The starting design is a 70-residue minibinder directed at a MazF-family toxin, the toxic component of a toxin-antitoxin system.

Target sequence: MDIKLKEIDKDTLEVGDVVGIARKVSYGWGLSFRHQLIIPAKITRITPKRTKFFTDKFGEHDKKEIFYECDGDAGNENYLAKSFKCLSDGIYELSELKRKDRISAISDEDLPEVAEHMKTMMKILEKYKEK

Starting design: SNRARLPESIRSRVDEIQEMARRGADPAEVAMVAANYKEYVGLIREAREGDEKYVAIYDALIARLQELIQ

Predicted starting complex, target first:
């Protein structure tokens, strides 16, 4: 998928405008995924010299912050970042369940469903097991 | 302005997804793409909450995406 994010010209921004804020998805030791969350946020304040921009999601942004159009490419980027975060968080939570000996507590009602989802996921991931 | 550009950008993407369906793309793929984009437009709608004019515009676009999910 070829994603082309569009930077917004800050000189065109007004209070009330909605912009995309890029945030990295971290995993492991100091690693960030190749796709970022592009979070829609409303501009709440612009300083008179237009050196600082404020949003409802993150408060003050630096002069150097890049704001993106919340277009289809931003949506695609955000979706891929969220998908990776879901996977990364899920791996962490499964490893915690195992480490704490909580896996054996899965009920007879839930176990077949969990196993079927796991089987489907592992079928997709099979091609990534090789070095 | 960003206010005018954003609804048009979203409408353009909704049109593209609808065109996928018209060109005979796999219905499951179209539904997945539409569902994912609907979620994102929902976040944009939330950011505009309180502005009835824009909320109505985004709700209409969300409804179009919902039709493609079915």
């Amino acid at each position: 998928m070829d994603i082309k994010l569009k930077e917004i010209d800050k000189d065109t921004l007004e209070v009330g405008d909605v912009v995309g804020i890029a945030r990295k998805v971290s995993y492991g030791w100091g690693l960030s995924f190749r796709h970022q969350l592009i979070i829609p946020a409303k501009i709440t304040r612009i300083t008179p010299k237009r050196t600082k921009f404020f949003t409802d999601k993150f408060g003050e942004h630096d002069k150097k912050e890049i704001f993106y159009e919340c277009d289809g490419d931003a949506g695609n980027e955000n979706y891929l970042a969220k998908s990776f975060k879901c996977l990364s968080d899920g791996i962490y939570e499964l490893s915690e369940l195992k480490r704490k000996d909580r896996i054996s507590a899965i009920s007879d009602e839930d176990l077949p469903e969990v196993a079927e989802h796991m089987k489907t996921m592992m079928k997709i991931l099979e091609k990534y097991k090789e070095k | 302005s960003n206010r005018a550009r954003l609804p048009e950008s979203i409408r353009s993407r909704v049109d593209e997804i609808q065109e996928m369906a018209r060109r005979g793309a796999d219905p499951a793929e179209v539904a997945m793409v539409a569902a994912n984009y609907k979620e994102y437009v929902g976040l944009i709608r939330e950011a505009r909450e309180g502005d009835e004019k824009y909320v109505a515009i985004y709700d209409a676009l969300i409804a179009r995406l919902q039709e493609l999910i079915q």

All structures here are computed, and every binding outcome is inferred from them rather than measured.

The binder rests on the target through two helices. On the first, Arg3 forms salt bridges with target Glu14 and Asp17, while Leu6 lies against target Val18 and Cys70. On the second, Tyr40, Leu43 and Ile44 gather around target Pro40, and Asn36 and Glu39 reach Tyr79 and Lys82 on a target helix.

What happens with phenylalanine in place of Arg5, alanine in place of Ser9 and aspartate in place of Ala47?

Predicted binding is greatly reduced, and no reliable pose emerges. Phenylalanine cannot keep Arg5's salt bridge to target Glu69, and aspartate brings a charge to where Ala47 meets hydrophobic target Val18. Either could be costly.

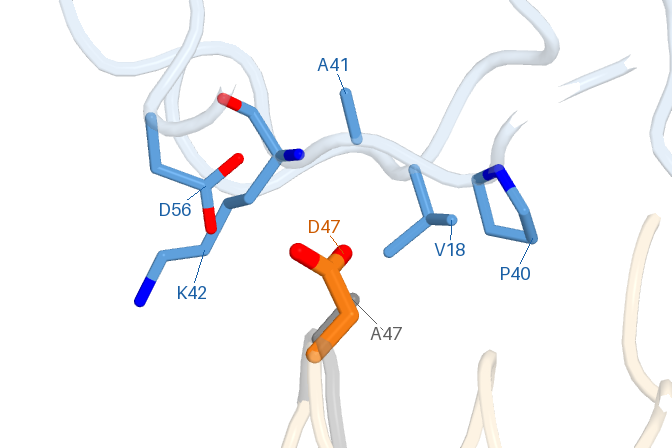
Aspartate (orange) in place of Ala47 (gray), overlaid on the earlier pose, with target Val18, Pro40 and Ala41 in blue. In every panel, a dashed line is a polar contact in that particular model; some don't hold up in repeat predictions, and the text doesn't count them.

What if aspartate in place of Ala47 comes with valine in place of Leu6 and leucine in place of Arg13?

Again predicted binding is greatly reduced, with the binder's position uncertain. The shared aspartate is a suspect, though the other mutations may disturb Leu6's packing and Arg13's contact with target Gly72.

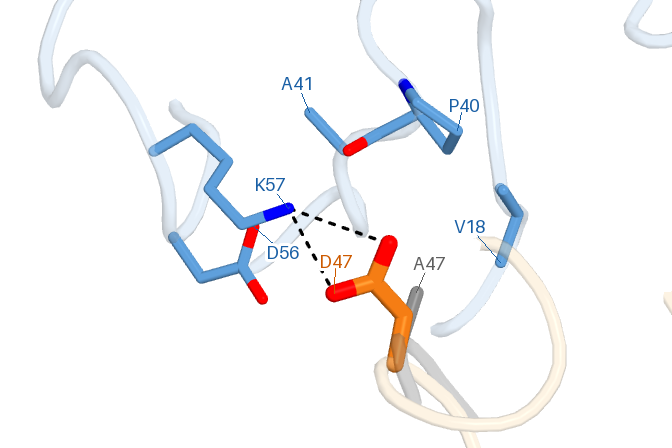
Aspartate in place of Ala47, near target Val18, Pro40 and Asp56.

How does the design fare with asparagine in place of both Ser9 and Tyr37, and methionine in place of Tyr40?

Predicted binding is sharply reduced, leaving no dependable pose. Tyr40 ordinarily nestles among target Pro40, Cys70, Ala74, Gly75 and Asn78 and hydrogen-bonds to the backbone of target Ile38. Losing its ring and hydroxyl plausibly matters, as may losing Tyr37 beside target Gly72.

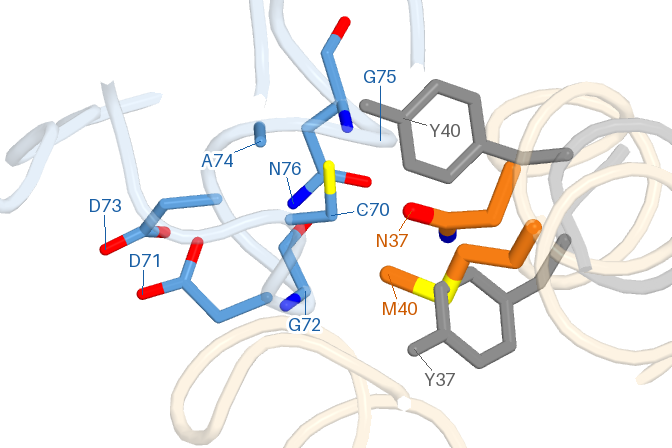
Methionine in place of Tyr40 and asparagine in place of Tyr37, overlaid on the earlier pose near target Cys70, Gly72 and Gly75.

What about isoleucine in place of Leu6, lysine in place of Asn36 and tryptophan in place of Ile44?

This variant's predicted binding is also greatly reduced, and it cannot be placed confidently. Tryptophan may be too bulky for Ile44's spot against target Pro40 and Cys70, and lysine may be repelled by target Lys82.

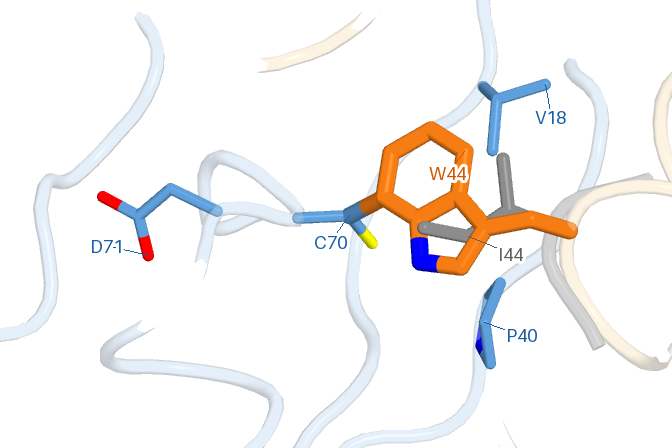
Tryptophan in place of Ile44, near target Val18, Pro40 and Cys70.

What comes of alanine in place of Leu6 and aspartate in place of Glu39?

Predicted binding is reduced. Both new side chains seem short of reach: Ala6 loses target Val18 and only grazes Cys70, while Asp39 loses the salt bridge to target Lys82. Binder Asn2 and Arg3 also give up hydrogen bonds to the target backbone.

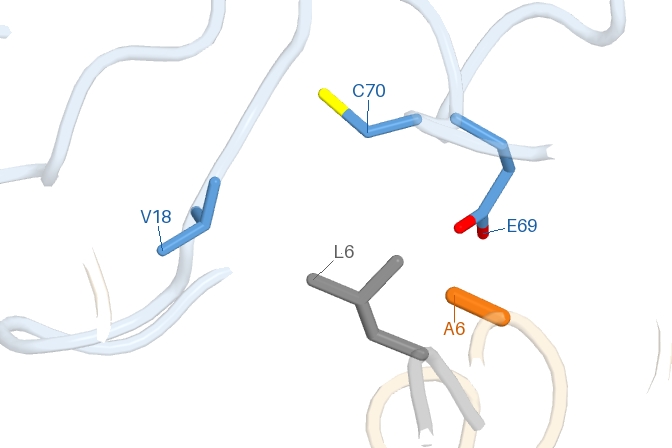
Alanine in place of Leu6, near target Val18 and Cys70.

And glutamine in place of Arg3, methionine in place of Leu6 and arginine in place of Tyr37?

Predicted binding is greatly reduced, with no trustworthy pose to inspect. Neutral glutamine cannot form Arg3's salt bridges to target Glu14 and Asp17, which is one possible cause.

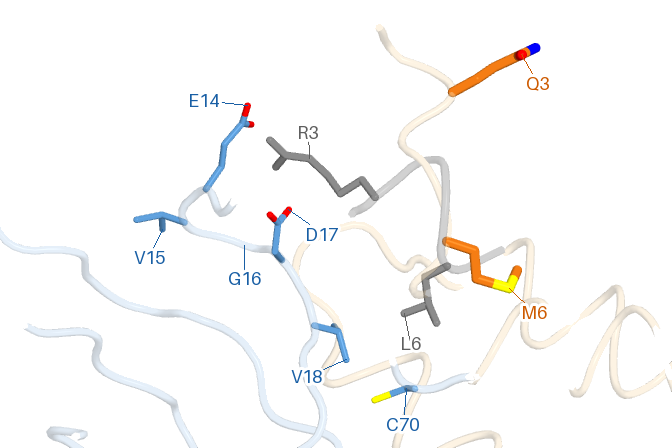
Glutamine in place of Arg3 and methionine in place of Leu6, overlaid on the earlier pose near target Glu14, Asp17 and Val18.

What do serine in place of Arg48 and arginine in place of Glu49 do?

Predicted binding is greatly improved, and both mutations are carried forward. At the end of the second helix, Ser48 gives up arginine's hydrogen bond to target Gly16 and only brushes Val18. In the adjoining loop, however, Arg49 makes a backbone hydrogen bond to target Lys42, where glutamate had no lasting contact. Binder Arg3 also trades its salt bridge with target Asp17 for a backbone hydrogen bond. The loop contact may help, but the two mutations cannot be judged separately.

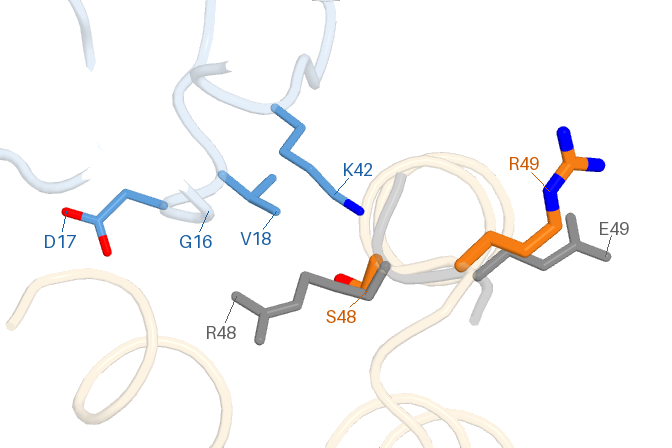
Serine in place of Arg48 and arginine in place of Glu49, near target Gly16, Val18 and Lys42.

How does this new design respond to phenylalanine in place of Met32 and glutamate in place of Leu43?

Its predicted binding is reduced, although Phe32 gains contact with target Tyr79 and Glu43 pairs with target Lys82. A charge against nonpolar target Pro40 may cost more than the salt bridge returns, and binder Ala47 loses target Ala41.

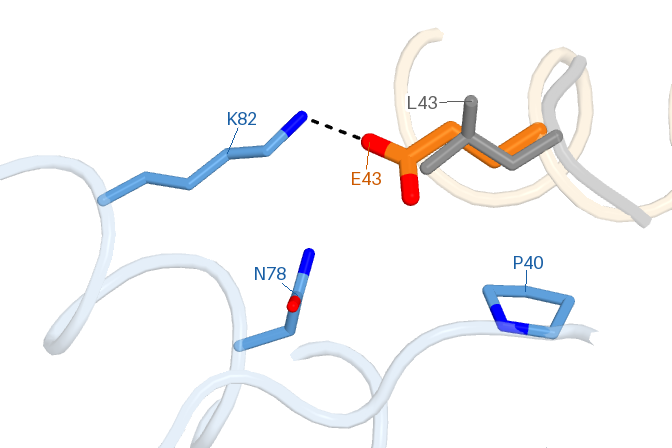
Glutamate in place of Leu43, near target Pro40 and Lys82.

What if phenylalanine in place of Met32 is paired instead with serine in place of Ile10?

Predicted binding is essentially unchanged, and the variant is set aside. Phe32 again meets target Tyr79, while Ser10 loses a faint contact with target Cys70. This points toward Glu43 as the previous variant's liability.

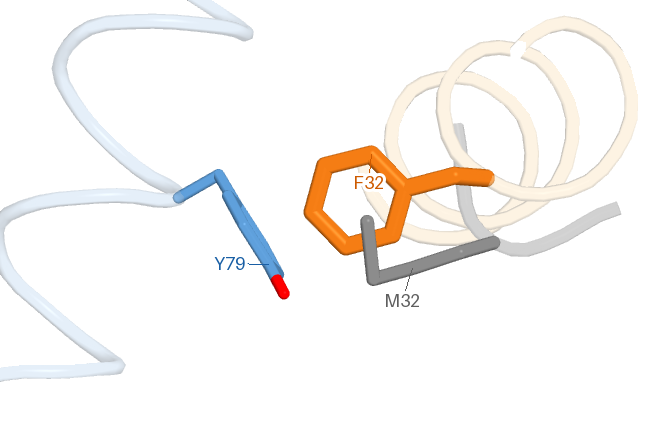
Phenylalanine in place of Met32, near target Tyr79.

What follows from lysine in place of Ser1, methionine in place of Leu6 and aspartate in place of Ser48?

Predicted binding is greatly reduced. Met6 keeps leucine's partners, and Lys1 hardly engages the target. Asp48 gains a salt bridge to target Lys42, but Arg49's backbone hydrogen bond to that lysine disappears, possibly a poor exchange.

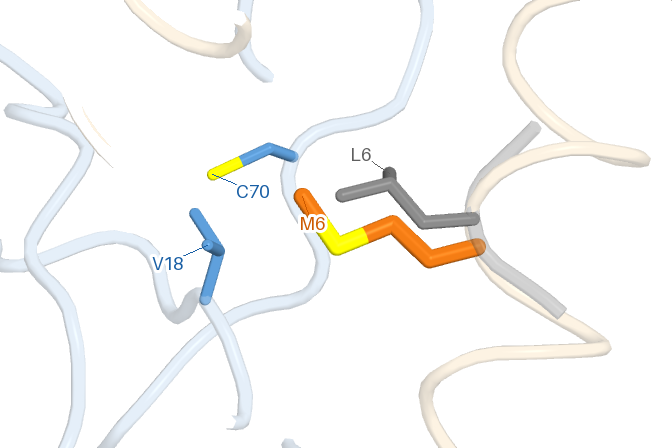
Methionine in place of Leu6, near target Val18 and Cys70.

How about valine in place of Leu6 and phenylalanine in place of Tyr37?

These leave predicted binding about unchanged and are not kept. Val6 only skims target Val18 and Cys70, while Phe37 picks up target Gly72, which Tyr37 no longer steadily touches in the best design so far. The effects may cancel, or both may be small.

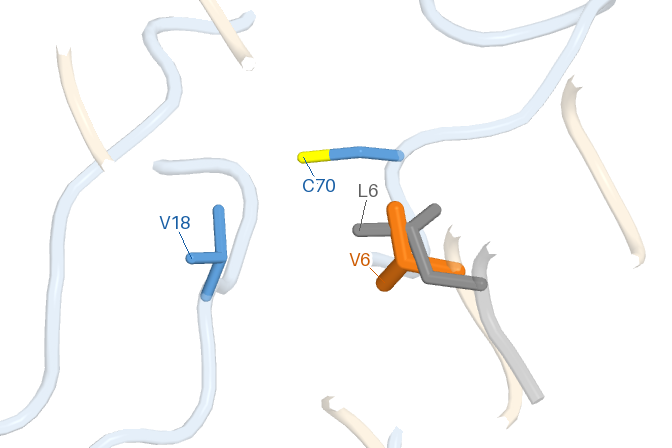
Valine in place of Leu6, near target Val18 and Cys70.

What is the effect of glutamine in place of Arg5 and phenylalanine in place of Ile44?

Predicted binding is greatly reduced, and the pose is uncertain. Glutamine lacks the charge that pairs with target Glu69, and the aromatic ring may crowd target Pro40 and Cys70.

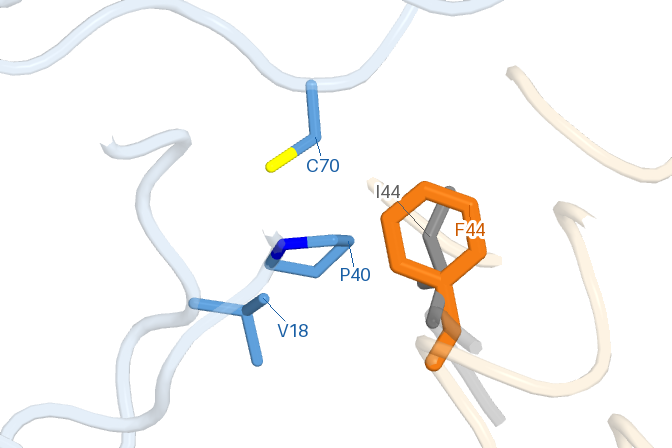
Phenylalanine in place of Ile44, near target Pro40 and Cys70.

What happens with alanine in place of Pro7, serine in place of Ile10 and tyrosine in place of Val33?

Predicted binding is greatly improved, and all three join the best design so far. None of the new side chains steadily touches the target, so their contacts do not explain the gain. Binder Asn2 acquires hydrogen bonds to target Thr12 and Asp17, perhaps because the first helix settles differently.

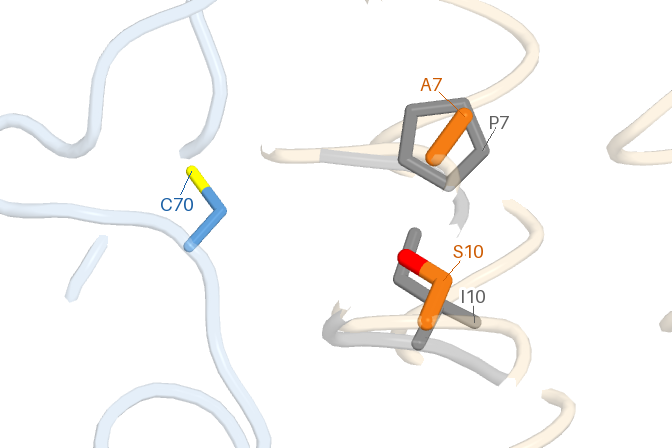
Serine in place of Ile10 and alanine in place of Pro7, with target Cys70.

What about valine in place of Asn36, phenylalanine in place of Leu43 and methionine in place of Ile44?

With these, predicted binding is greatly reduced and no convincing pose remains. The original residues rest on target Tyr79, Pro40 and Cys70, and reshaping them together may spoil the second helix's fit.

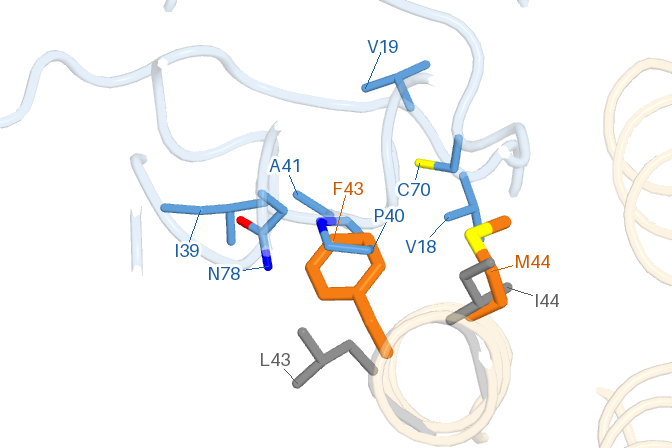
Phenylalanine in place of Leu43 and methionine in place of Ile44, overlaid on the earlier pose near target Pro40 and Cys70.

How do glutamate in place of Arg3, proline in place of Glu39 and phenylalanine in place of Tyr40 fare?

Predicted binding is sharply reduced. The salt bridges to target Glu14, Asp17 and Lys82 vanish, and Phe40 keeps the ring's packing but cannot hydrogen-bond to target Ile38. Proline may also strain the helix, so several causes are plausible.

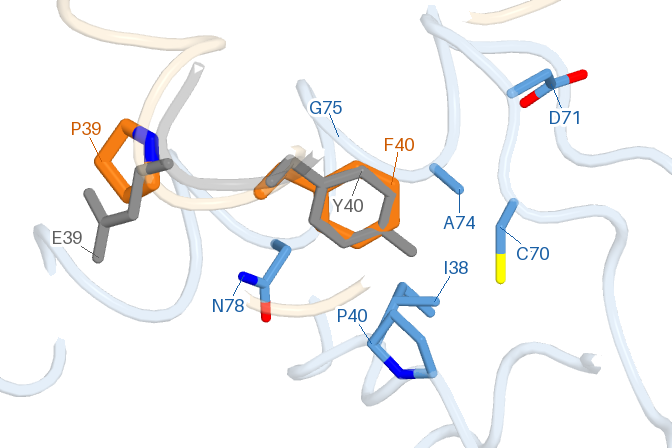
Phenylalanine in place of Tyr40 and proline in place of Glu39, near target Ile38, Pro40 and Asn78.

What comes of glutamate in place of Asn36 and isoleucine in place of Leu43?

Predicted binding is reduced. Contacts with target Tyr79 and Pro40 persist at these positions, and Glu36 adds a salt bridge to target Lys82. Beyond binder Ala47 slipping off target Pro40, the contacts offer little explanation.

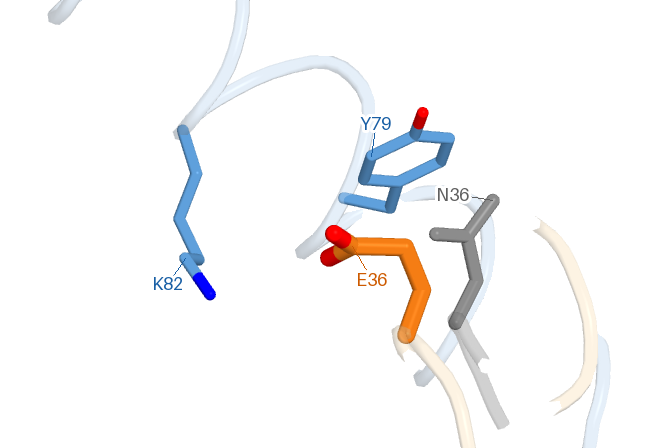
Glutamate in place of Asn36, near target Tyr79 and Lys82.

And glutamine in place of Arg5, leucine in place of Ile44 and lysine in place of Arg49?

Here predicted binding is greatly reduced. Leu44 keeps isoleucine's partners, and Arg5 by now only grazes target Glu69. Lys49, however, loses arginine's backbone hydrogen bond to target Lys42 and its salt bridge to Asp56, while binder Asn2 lets go of target Thr12. These losses seem the likelier causes.

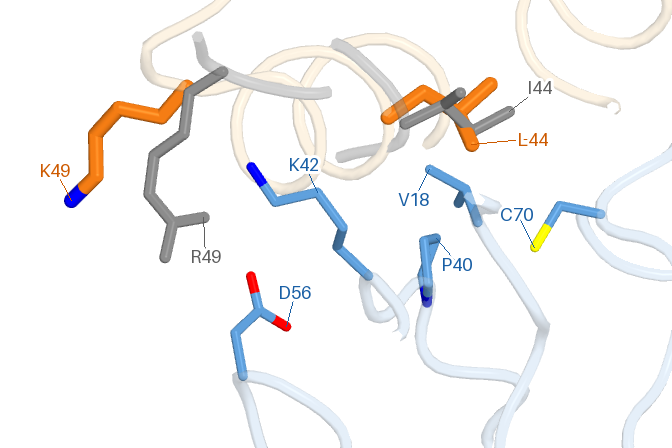
Leucine in place of Ile44 and lysine in place of Arg49, near target Pro40, Lys42 and Asp56.

What do glutamine in place of Glu39 and valine in place of Ile44 do?

Predicted binding is roughly unchanged, and neither is kept. Gln39 drops the salt bridge to target Lys82, and Val44 holds target Pro40 but loses Cys70, suggesting that both lost contacts are dispensable here.

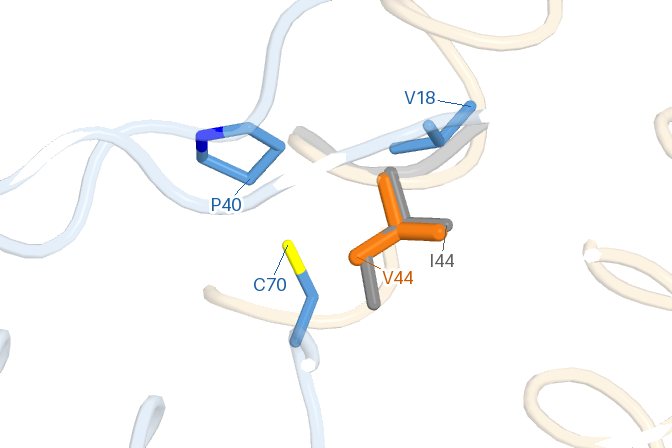
Valine in place of Ile44, near target Pro40 and Cys70.

What if isoleucine in place of Leu43 comes with tyrosine in place of Ile44?

Predicted binding is greatly reduced. Tyr44 adds target Val18 to isoleucine's contacts, but binder Arg3 loses its salt bridges to target Glu14 and Asp17. The larger ring may shift the binder enough to loosen its first helix.

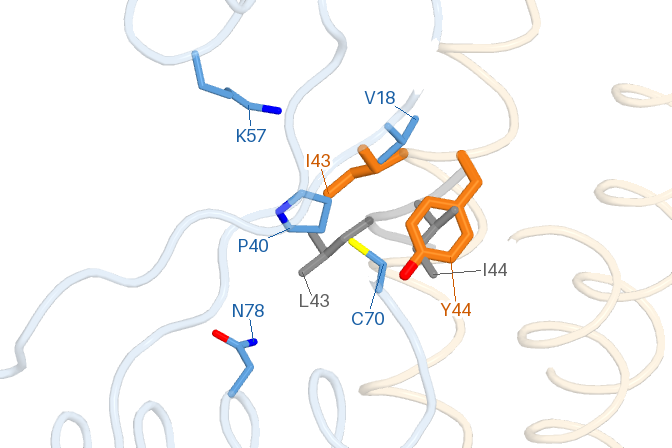
Tyrosine in place of Ile44 and isoleucine in place of Leu43, near target Val18, Pro40 and Cys70.

The best design overall carries Ala7, Ser10, Tyr33, Ser48 and Arg49. Its interface is confidently modelled, and its predicted binding is greatly improved over the start.

Final design: SNRARLAESSRSRVDEIQEMARRGADPAEVAMYAANYKEYVGLIREASRGDEKYVAIYDALIARLQELIQ

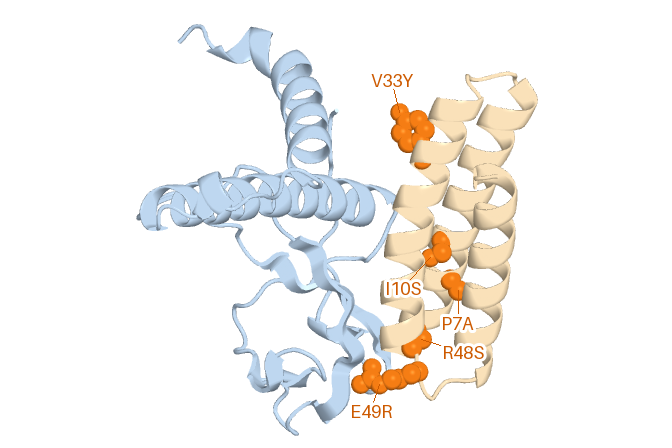
The final complex, with the target pale blue, the binder pale orange and side chains that differ from the start as orange spheres.

What does this target want from a binder?

The predictions favor a snug hydrophobic center flanked by polar contacts, though mutations come in groups and each position's role is inferred. At the center, Tyr40 supplies both a ring and a hydroxyl, while aliphatic Leu6, Leu43 and Ile44 and small Ala47 cover target Val18, Pro40 and Cys70. Valine appears tolerable at binder position 6 or 44. On one flank, Asn2 hydrogen-bonds to target Thr12 and Asp17, and positive Arg3 pairs with target Glu14 and Asp17. On the other, Arg49, beside small Ser48, engages target Lys42 and Asp56. Ala7, Ser10 and Tyr33 are favored as a set despite making no steady contact.

The predictions disfavor variants with an aromatic ring at binder position 44, an acid at 43, 47 or 48, or a replacement for Arg3, Tyr40 or Arg49. Variants that add a salt bridge to target Lys82 or Lys42 also show reduced predicted binding, so a new contact has to be weighed against what it displaces.